# Fitting a nanobody to the helix and tail of RelE

The bacterial addiction module toxin RelE posed a problem of mixed chemistry. Around its C-terminal helix and tail, acidic and basic side chains lay close to hydrophobic ones. A binder had to cover the oily patches without stranding charged groups away from water.

The RelE target sequence: MLDFIYHTKFEKEIAALRRQFCNIDEAIKIFQRLCEVQFNTSSPQSIIAPAKLHRVKQSDIWTLWKIELAVPKSNLRPNQFPRLWFCVQGGRIAFLCIATHIDNYSDNGMADIALERATDIF

The starting nanobody sequence: QVQLVESGGGVVQPGRSLRLSCAASGFISSFKVMGWYRQAPGKQRELVASINLKYGIISYADSVKGRFTISRDNSKNTMYLQMNSLKPEDTAVYYCATLLRVGSDLKTYWGQGTQVTVSS

This is the structural model for those sequences.
């Protein structure tokens, strides 16, 4: 059983995205169930499509990931799904930041924000 | 330069206690997280205990909860790990570590390690 930890600023970002994605909370719950399999501490299995899941930074003790977060029951075009940055350390997963292409984010900028937020949780 | 120097390791019998120390120097005001990790032969390095320096949040591995206590003495820039009720499975090299931002990266700096051996 993994421990999921939400950074407080991620919680604010998800709250703001609810206006764009009414099913965003369901998307997070579905993703958490996938994480229980993909990042299982005893028997990990690669069930998330490699094209959607990107390793952003890796250290001796943690890995920063980015995923294209599929929102269920939506009529969204492929580039409209939000991107979620999260850190995996052993049996802990920290959700750090979330953004869409509409938010005019940059990958390097969001990775930098995610790394700083990770130090708030460890 | 970041420097972390561990001490206090040794050979002890099961049920005994040890106290590890980690003396830190260099860029201490920039440290974000400090912690103890351990690595047994043939195993991956694992978190034992950590403390977030901004909020004081402490985390322990399940295998050490209730037996180990992490603490700091800010006046001496020293972190401690009090290890009580030691078991043979606690045998490992114990590393002090810190995380800080360097440019666009979050880097981990490691001490040299100190051997802890618990044997009957």
């Amino acid at each position: 059983m993994l421990d999921f930890i939400y950074h407080t600023k991620f919680e604010k970002e998800i709250a703001a995205l609810r206006r764009q994605f009414c099913n965003i909370d369901e998307a997070i719950k579905i993703f958490q169930r996938l994480c229980e399999v993909q990042f299982n501490t005893s028997s990990p299995q690669s069930i998330i499509a490699p094209a959607k899941l990107h390793r952003v930074k890796q250290s001796d003790i943690w890995t920063l990931w980015k995923i294209e977060l599929a929102v269920p029951k939506s009529n969204l075009r492929p580039n409209q799904f939000p991107r979620l940055w999260f850190c995996v350390q052993g049996g802990r997963i920290a959700f750090l930041c979330i953004a869409t292409h509409i938010d005019n984010y940059s990958d390097n900028g969001m990775a930098d924000i995610a790394l700083e937020r990770a130090t708030d949780i460890f | 330069q970041v420097q972390l120097v561990e001490s206090g390791g040794g050979v002890v019998q099961p049920g005994r206690s040890l106290r590890l120390s980690c003396a830190a120097s260099g860029f201490i005001s920039s440290f974000k997280v400090m912690g103890w990790y351990r690595q047994a032969p043939g195993k991956q390095r694992e978190l034992v205990a950590s403390i977030n320096l901004k909020y004081g949040i402490i985390s322990y591995a399940d295998s050490v909860k209730g037996r180990f206590t992490i603490s700091r003495d800010n006046s001496k820039n020293t972190m401690y790990l009090q290890m009580n009720s030691l078991k043979p499975e606690d045998t490992a090299v114990y590393y002090c570590a810190t995380l800080l931002r360097v440019g666009s990266d979050l880097k981990t700096y490691w001490g040299q390690g100190t051997q802890v051996t618990v044997s009957s």

Every structure and binding effect here, however plausible, was computed rather than measured. Each design was built on and compared with the reference, meaning the best design so far. All mutations were in the nanobody, and numbering ran sequentially along each chain, not by an antibody scheme.

## The target's tail and the CDR3 loop

The first design made the mutation S50Y in CDR2, where serine only grazed RelE's Phe122. Predicted binding was weaker. No reliable pose emerged, although a large ring may simply have been hard to accommodate.

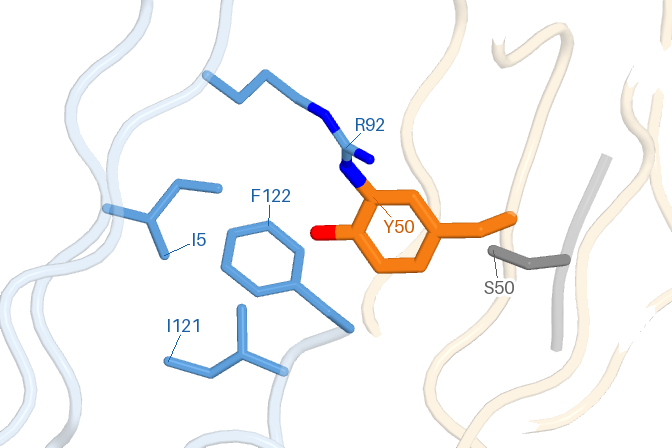
S50Y beside RelE's Ile5, Arg92, Ile121 and Phe122, with the old side chain gray, the new one orange and target residues blue. The close-ups each come from a single predicted structure, whose polar contacts are dashed; the description keeps to bonds found in a majority of the models.

V33L and L106H came together. In CDR1, Val33 had rested against target Thr119 and Phe122, while Leu106 in CDR3 lay against target Trp62, Leu115 and Thr119. The pair made predicted binding far weaker and left the complex uncertain. Neither mutation could be blamed alone.

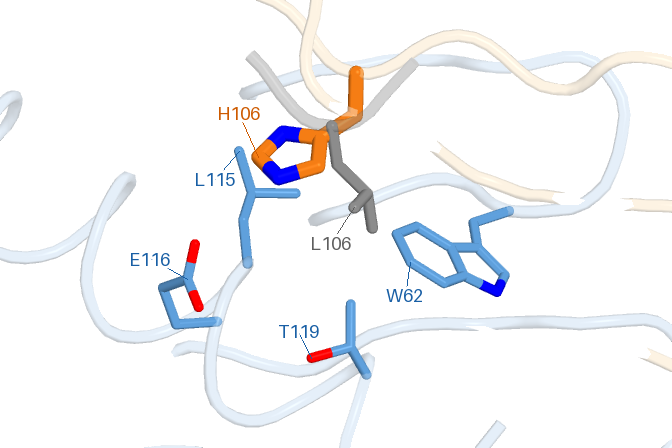
L106H with target Trp62, Leu115, Glu116 and Thr119.

D105M replaced the CDR3 aspartate that formed a salt bridge with RelE's Lys57. Predicted binding became much weaker. There was no trustworthy structure, but losing the charge pair was a likely cause.

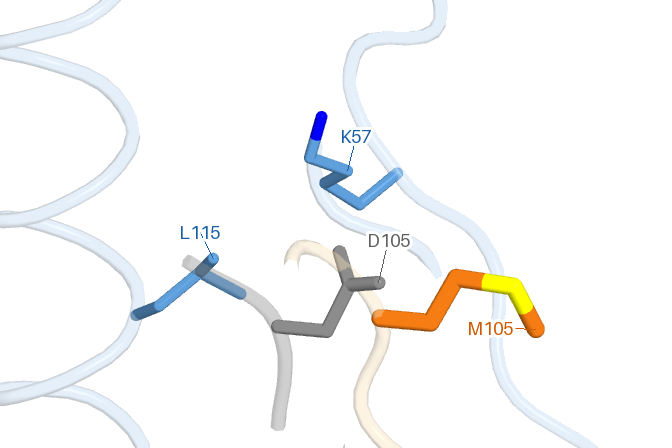
D105M near target Lys57 and Leu115.

L106D put an acid where leucine had met target Trp62, Leu115 and Thr119. The result was far weaker predicted binding, with no settled pose. A carboxylate is costly to strip of water, and this largely hydrophobic patch probably offered little in return.

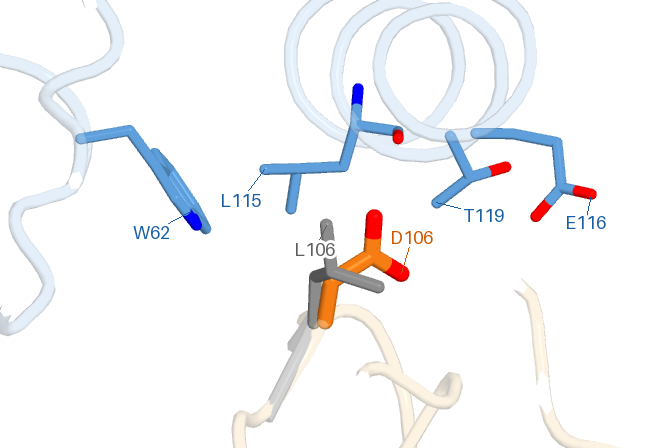
L106D laid onto the reference pose, with target Trp62, Leu115, Glu116 and Thr119.

L106Q offered the same patch a neutral amide in place of leucine. Again predicted binding was far weaker, and the nanobody could not be placed reliably. This suggested that polarity was unwelcome here even without a charge.

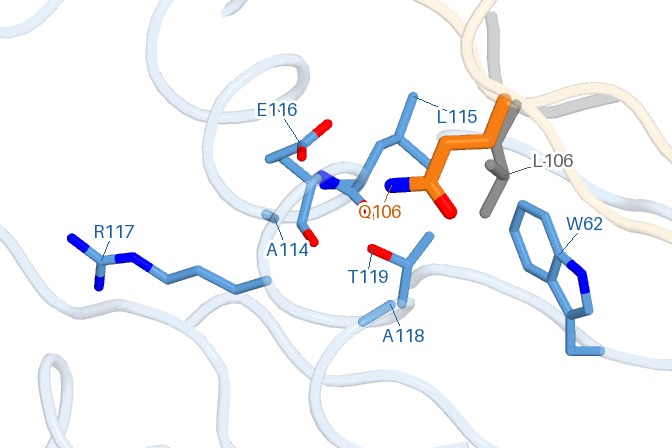
L106Q laid onto the reference pose, amid target residues including Trp62, Leu115, Ala118 and Thr119.

## CDR2 beside RelE's Asp120 and Arg92

Y55L exchanged a CDR2 tyrosine that leaned on target Asp120. Predicted binding was stronger, and this design became the reference. Leu55 made no lasting contact itself, but the nanobody's Lys32 gained a hydrogen bond to target Thr119 and a salt bridge to target Asp120. Its Val33 moved from Thr119 to Asp120, while CDR2 lost hydrogen bonds to RelE's Arg92 and Thr119 backbone. Removing the ring may have let CDR1 reach the acid.

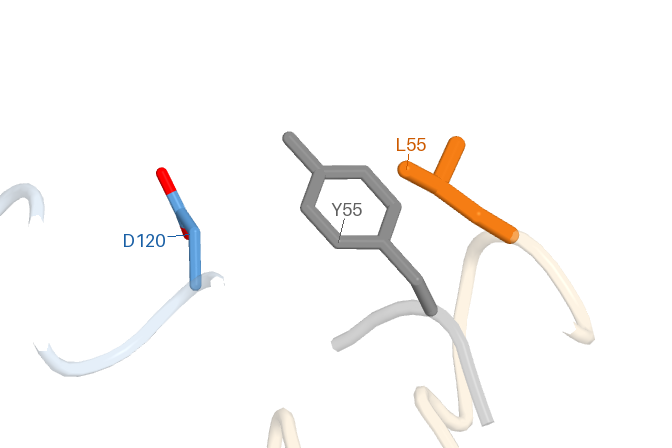
Y55L beside target Asp120.

S50D changed a serine that now brushed RelE's Arg92. Predicted binding came out far weaker, without a dependable pose. An acid near arginine might have been expected to help, so the contacts did not explain this result.

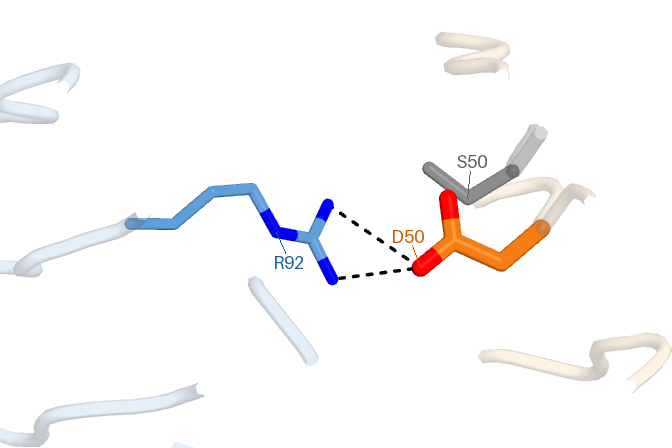
S50D beside target Arg92.

## CDR3 between the target's helix and loop

The next design combined L100T and T108W. Leu100 had made only glancing contact with target Thr119, as had Thr108 with target Ile61 and Trp62. Together they gave much weaker predicted binding and no convincing complex. Tryptophan's bulk was one possible cause, but its effect was not isolated.

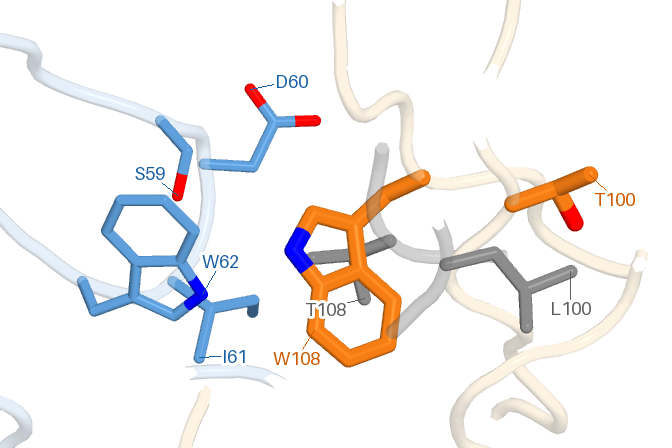
T108W and L100T, with target Ser59, Asp60, Ile61 and Trp62.

L106V shortened the leucine that sat against RelE's Trp62 and Leu115. This strengthened predicted binding, and the mutation joined Y55L in the reference. Valine kept both contacts, while the nanobody's Arg101 stopped touching target Leu115. A smaller hydrophobic group perhaps fitted more comfortably, though no added contact accounted for the gain.

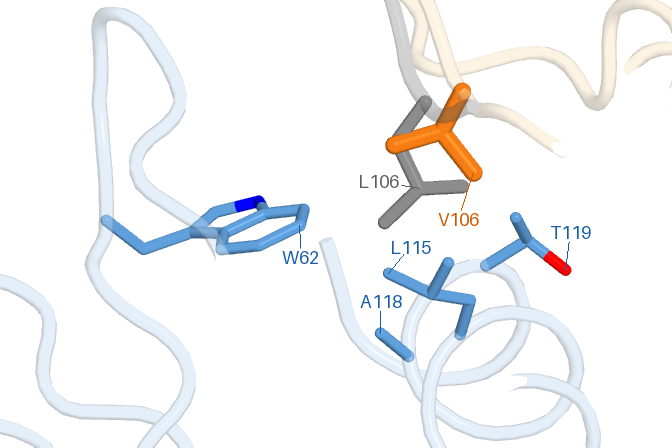
L106V among target Trp62, Leu115, Ala118 and Thr119.

## The loops around RelE's C-terminus

V33F was paired with D105Q. Val33 had nestled against target Asp120, Ile121 and Phe122, and Asp105 still bridged to target Lys57. Predicted binding was far weaker and the pose unresolved. Crowding at the tail, loss of the salt bridge, or both could have been responsible.

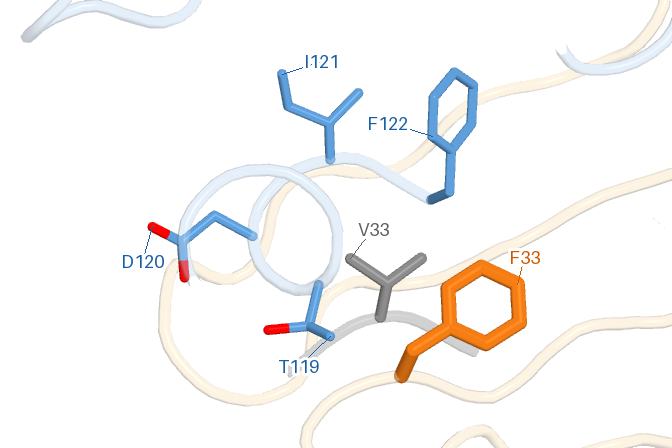
V33F with target Thr119, Asp120, Ile121 and Phe122.

F31I and N52S altered a CDR1 phenylalanine with no consistent target contact and a CDR2 asparagine that hydrogen-bonded to the backbone of RelE's Asp120. Stronger predicted binding followed, and both mutations were carried forward. Ser52 preserved the backbone bond. The nanobody's Ser50 gained a hydrogen bond to target Arg92, and its Lys54 settled against target Asp120 in a salt bridge. The smaller serine may have let CDR2 approach more closely, but the credit could not be divided.

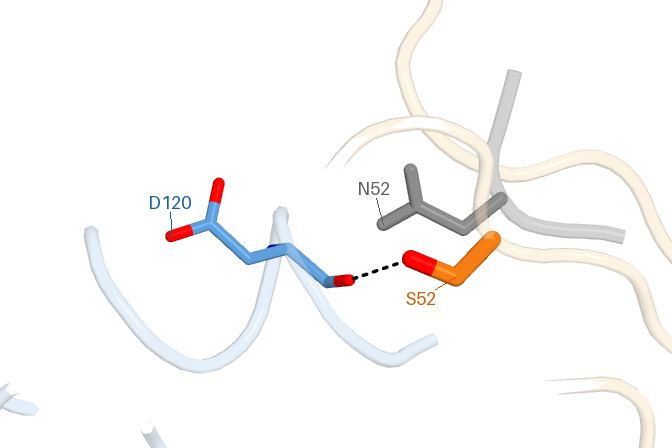
N52S beside target Asp120.

L55Q and V106R replaced two hydrophobic residues. Leu55 by now lay against target Asp120 and Ile121, and Val106 against target Trp62 and Leu115. Predicted binding turned far weaker, with no credible pose. That agreed with the other polar substitutions at nanobody position 106, although Gln55 may have contributed.

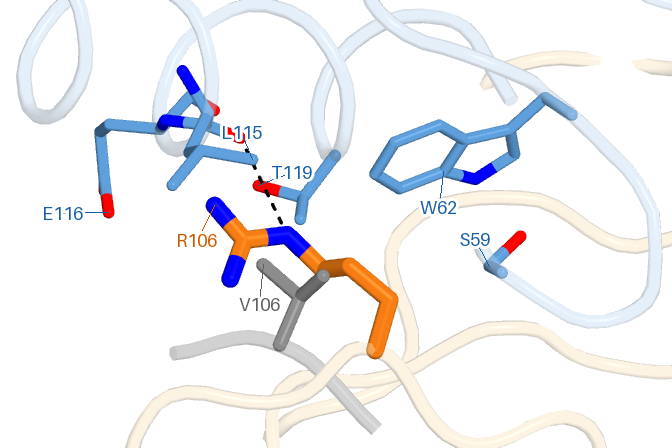
V106R with target Ser59, Trp62, Leu115, Glu116 and Thr119.

## Hydrogen bonds and charge pairs across the site

T108R changed a CDR3 threonine that now hydrogen-bonded to RelE's Asp60 and pressed against its Ile61. The design showed much weaker predicted binding. Arginine retained the Ile61 contact and bonded to the backbone of target Phe122, but not to Asp60. In the nanobody framework, Trp110 also lost its hold on target Asp60, and Leu47 parted from target Gln89. The long side chain apparently disrupted more than it added.

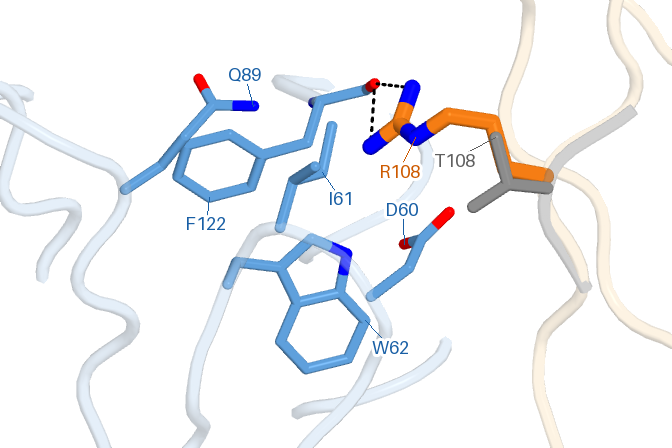
T108R with target Asp60, Ile61, Trp62, Gln89 and Phe122.

S52T added a methyl group to the serine bonded to the backbone of target Asp120. Predicted binding was far weaker. Threonine only skimmed that residue, the bond from the nanobody's Ser50 to target Arg92 disappeared, and its Lys54 no longer packed against Asp120. Since the larger asparagine had managed the backbone bond, branching close to the main chain seemed a likelier problem than size.

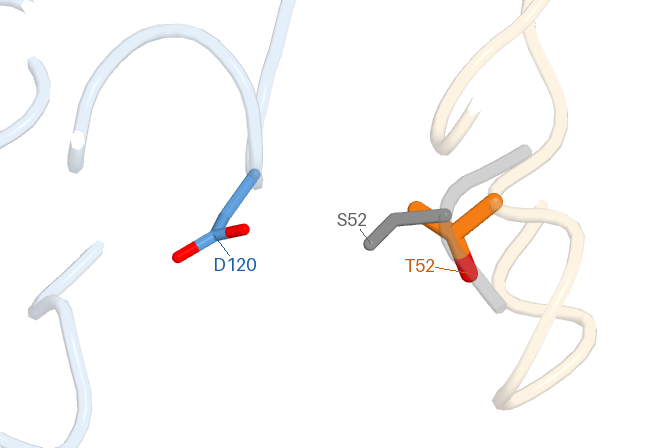
S52T next to target Asp120.

K32L and V33M changed neighbors in CDR1. Lys32 had formed salt bridges with RelE's Glu116 and Asp120 and a hydrogen bond with its Thr119, while Val33 touched target Asp120, Ile121 and Phe122. Predicted binding weakened, and the pose shifted. Leu32 met target Thr119 and Phe122, and Met33 met only Phe122. The nanobody's Ser52 found new backbone bonds in the tail, but framework contacts with target Gln89 and Arg92 were lost. The gains probably could not offset these losses and the missing salt bridges.

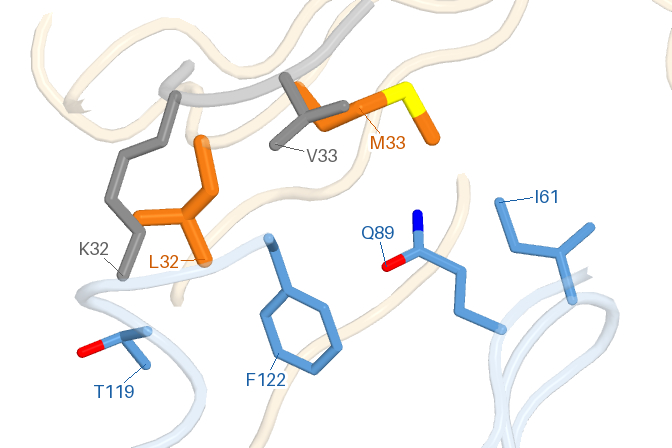
K32L and V33M, with the old binder laid onto the new pose near target Ile61, Gln89, Thr119 and Phe122.

L100N and D105Y replaced a leucine that lightly touched target Thr119 and the aspartate paired with target Lys57. They left predicted binding far weaker. Neither new residue held a contact, and the nanobody's Leu99 lost target Ala118 and Thr119 while gaining Ile61. As with D105M, the broken salt bridge was a plausible cause, though L100N may also have mattered.

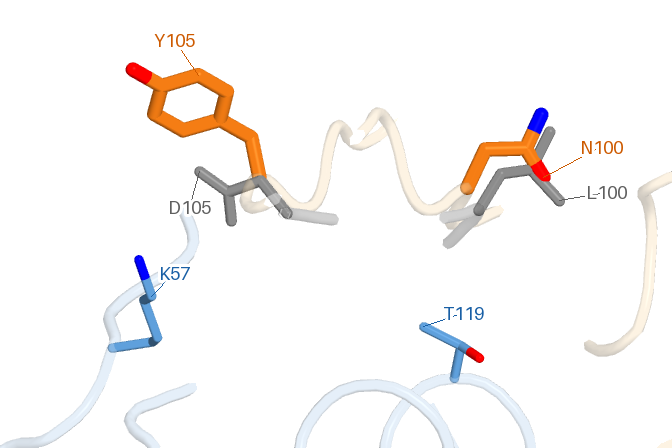
D105Y and L100N, with target Lys57 and Thr119.

## The whole interface

The best design carried F31I, N52S, Y55L and L106V, and its predicted binding was far stronger than that of the starting nanobody.

Its sequence: QVQLVESGGGVVQPGRSLRLSCAASGFISSIKVMGWYRQAPGKQRELVASISLKLGIISYADSVKGRFTISRDNSKNTMYLQMNSLKPEDTAVYYCATLLRVGSDVKTYWGQGTQVTVSS

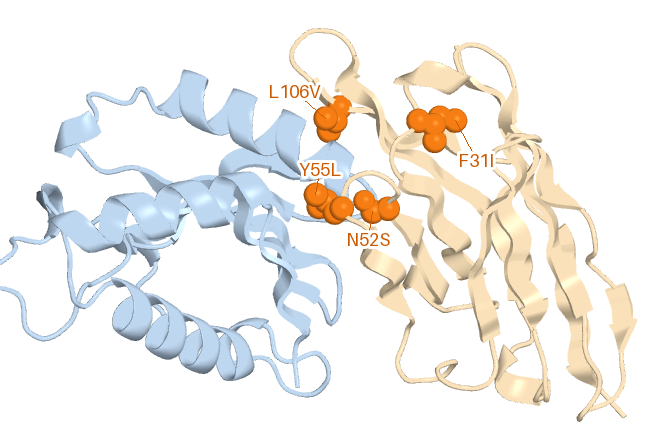
The final complex, with RelE pale blue, the nanobody pale orange and side chains that differ from the start as orange spheres.

The predictions favored compact hydrophobic contacts surrounded by matched charges. The nanobody's Val106 and Leu99 covered the patch around RelE's Trp62 and helix, while its Val33 and Leu55 lay along the tail. Its basic Lys32, Lys54 and Arg101 met the target's acidic Asp112, Glu116 and Asp120, and its acidic Asp105 paired with target Lys57. Small hydroxyl side chains at nanobody positions 50, 52 and 108 supplied hydrogen bonds, and framework Tyr37, Leu47 and Trp110 extended the contact surface.

For a binder to this site, the predictions argued against polar or charged residues at position 106, removing the acid at 105, tyrosine or aspartate at 50, early branching at 52 and bulk at 108. They also favored keeping lysine at 32 and a small hydrophobic residue at 33, although those positions were changed only in paired mutations.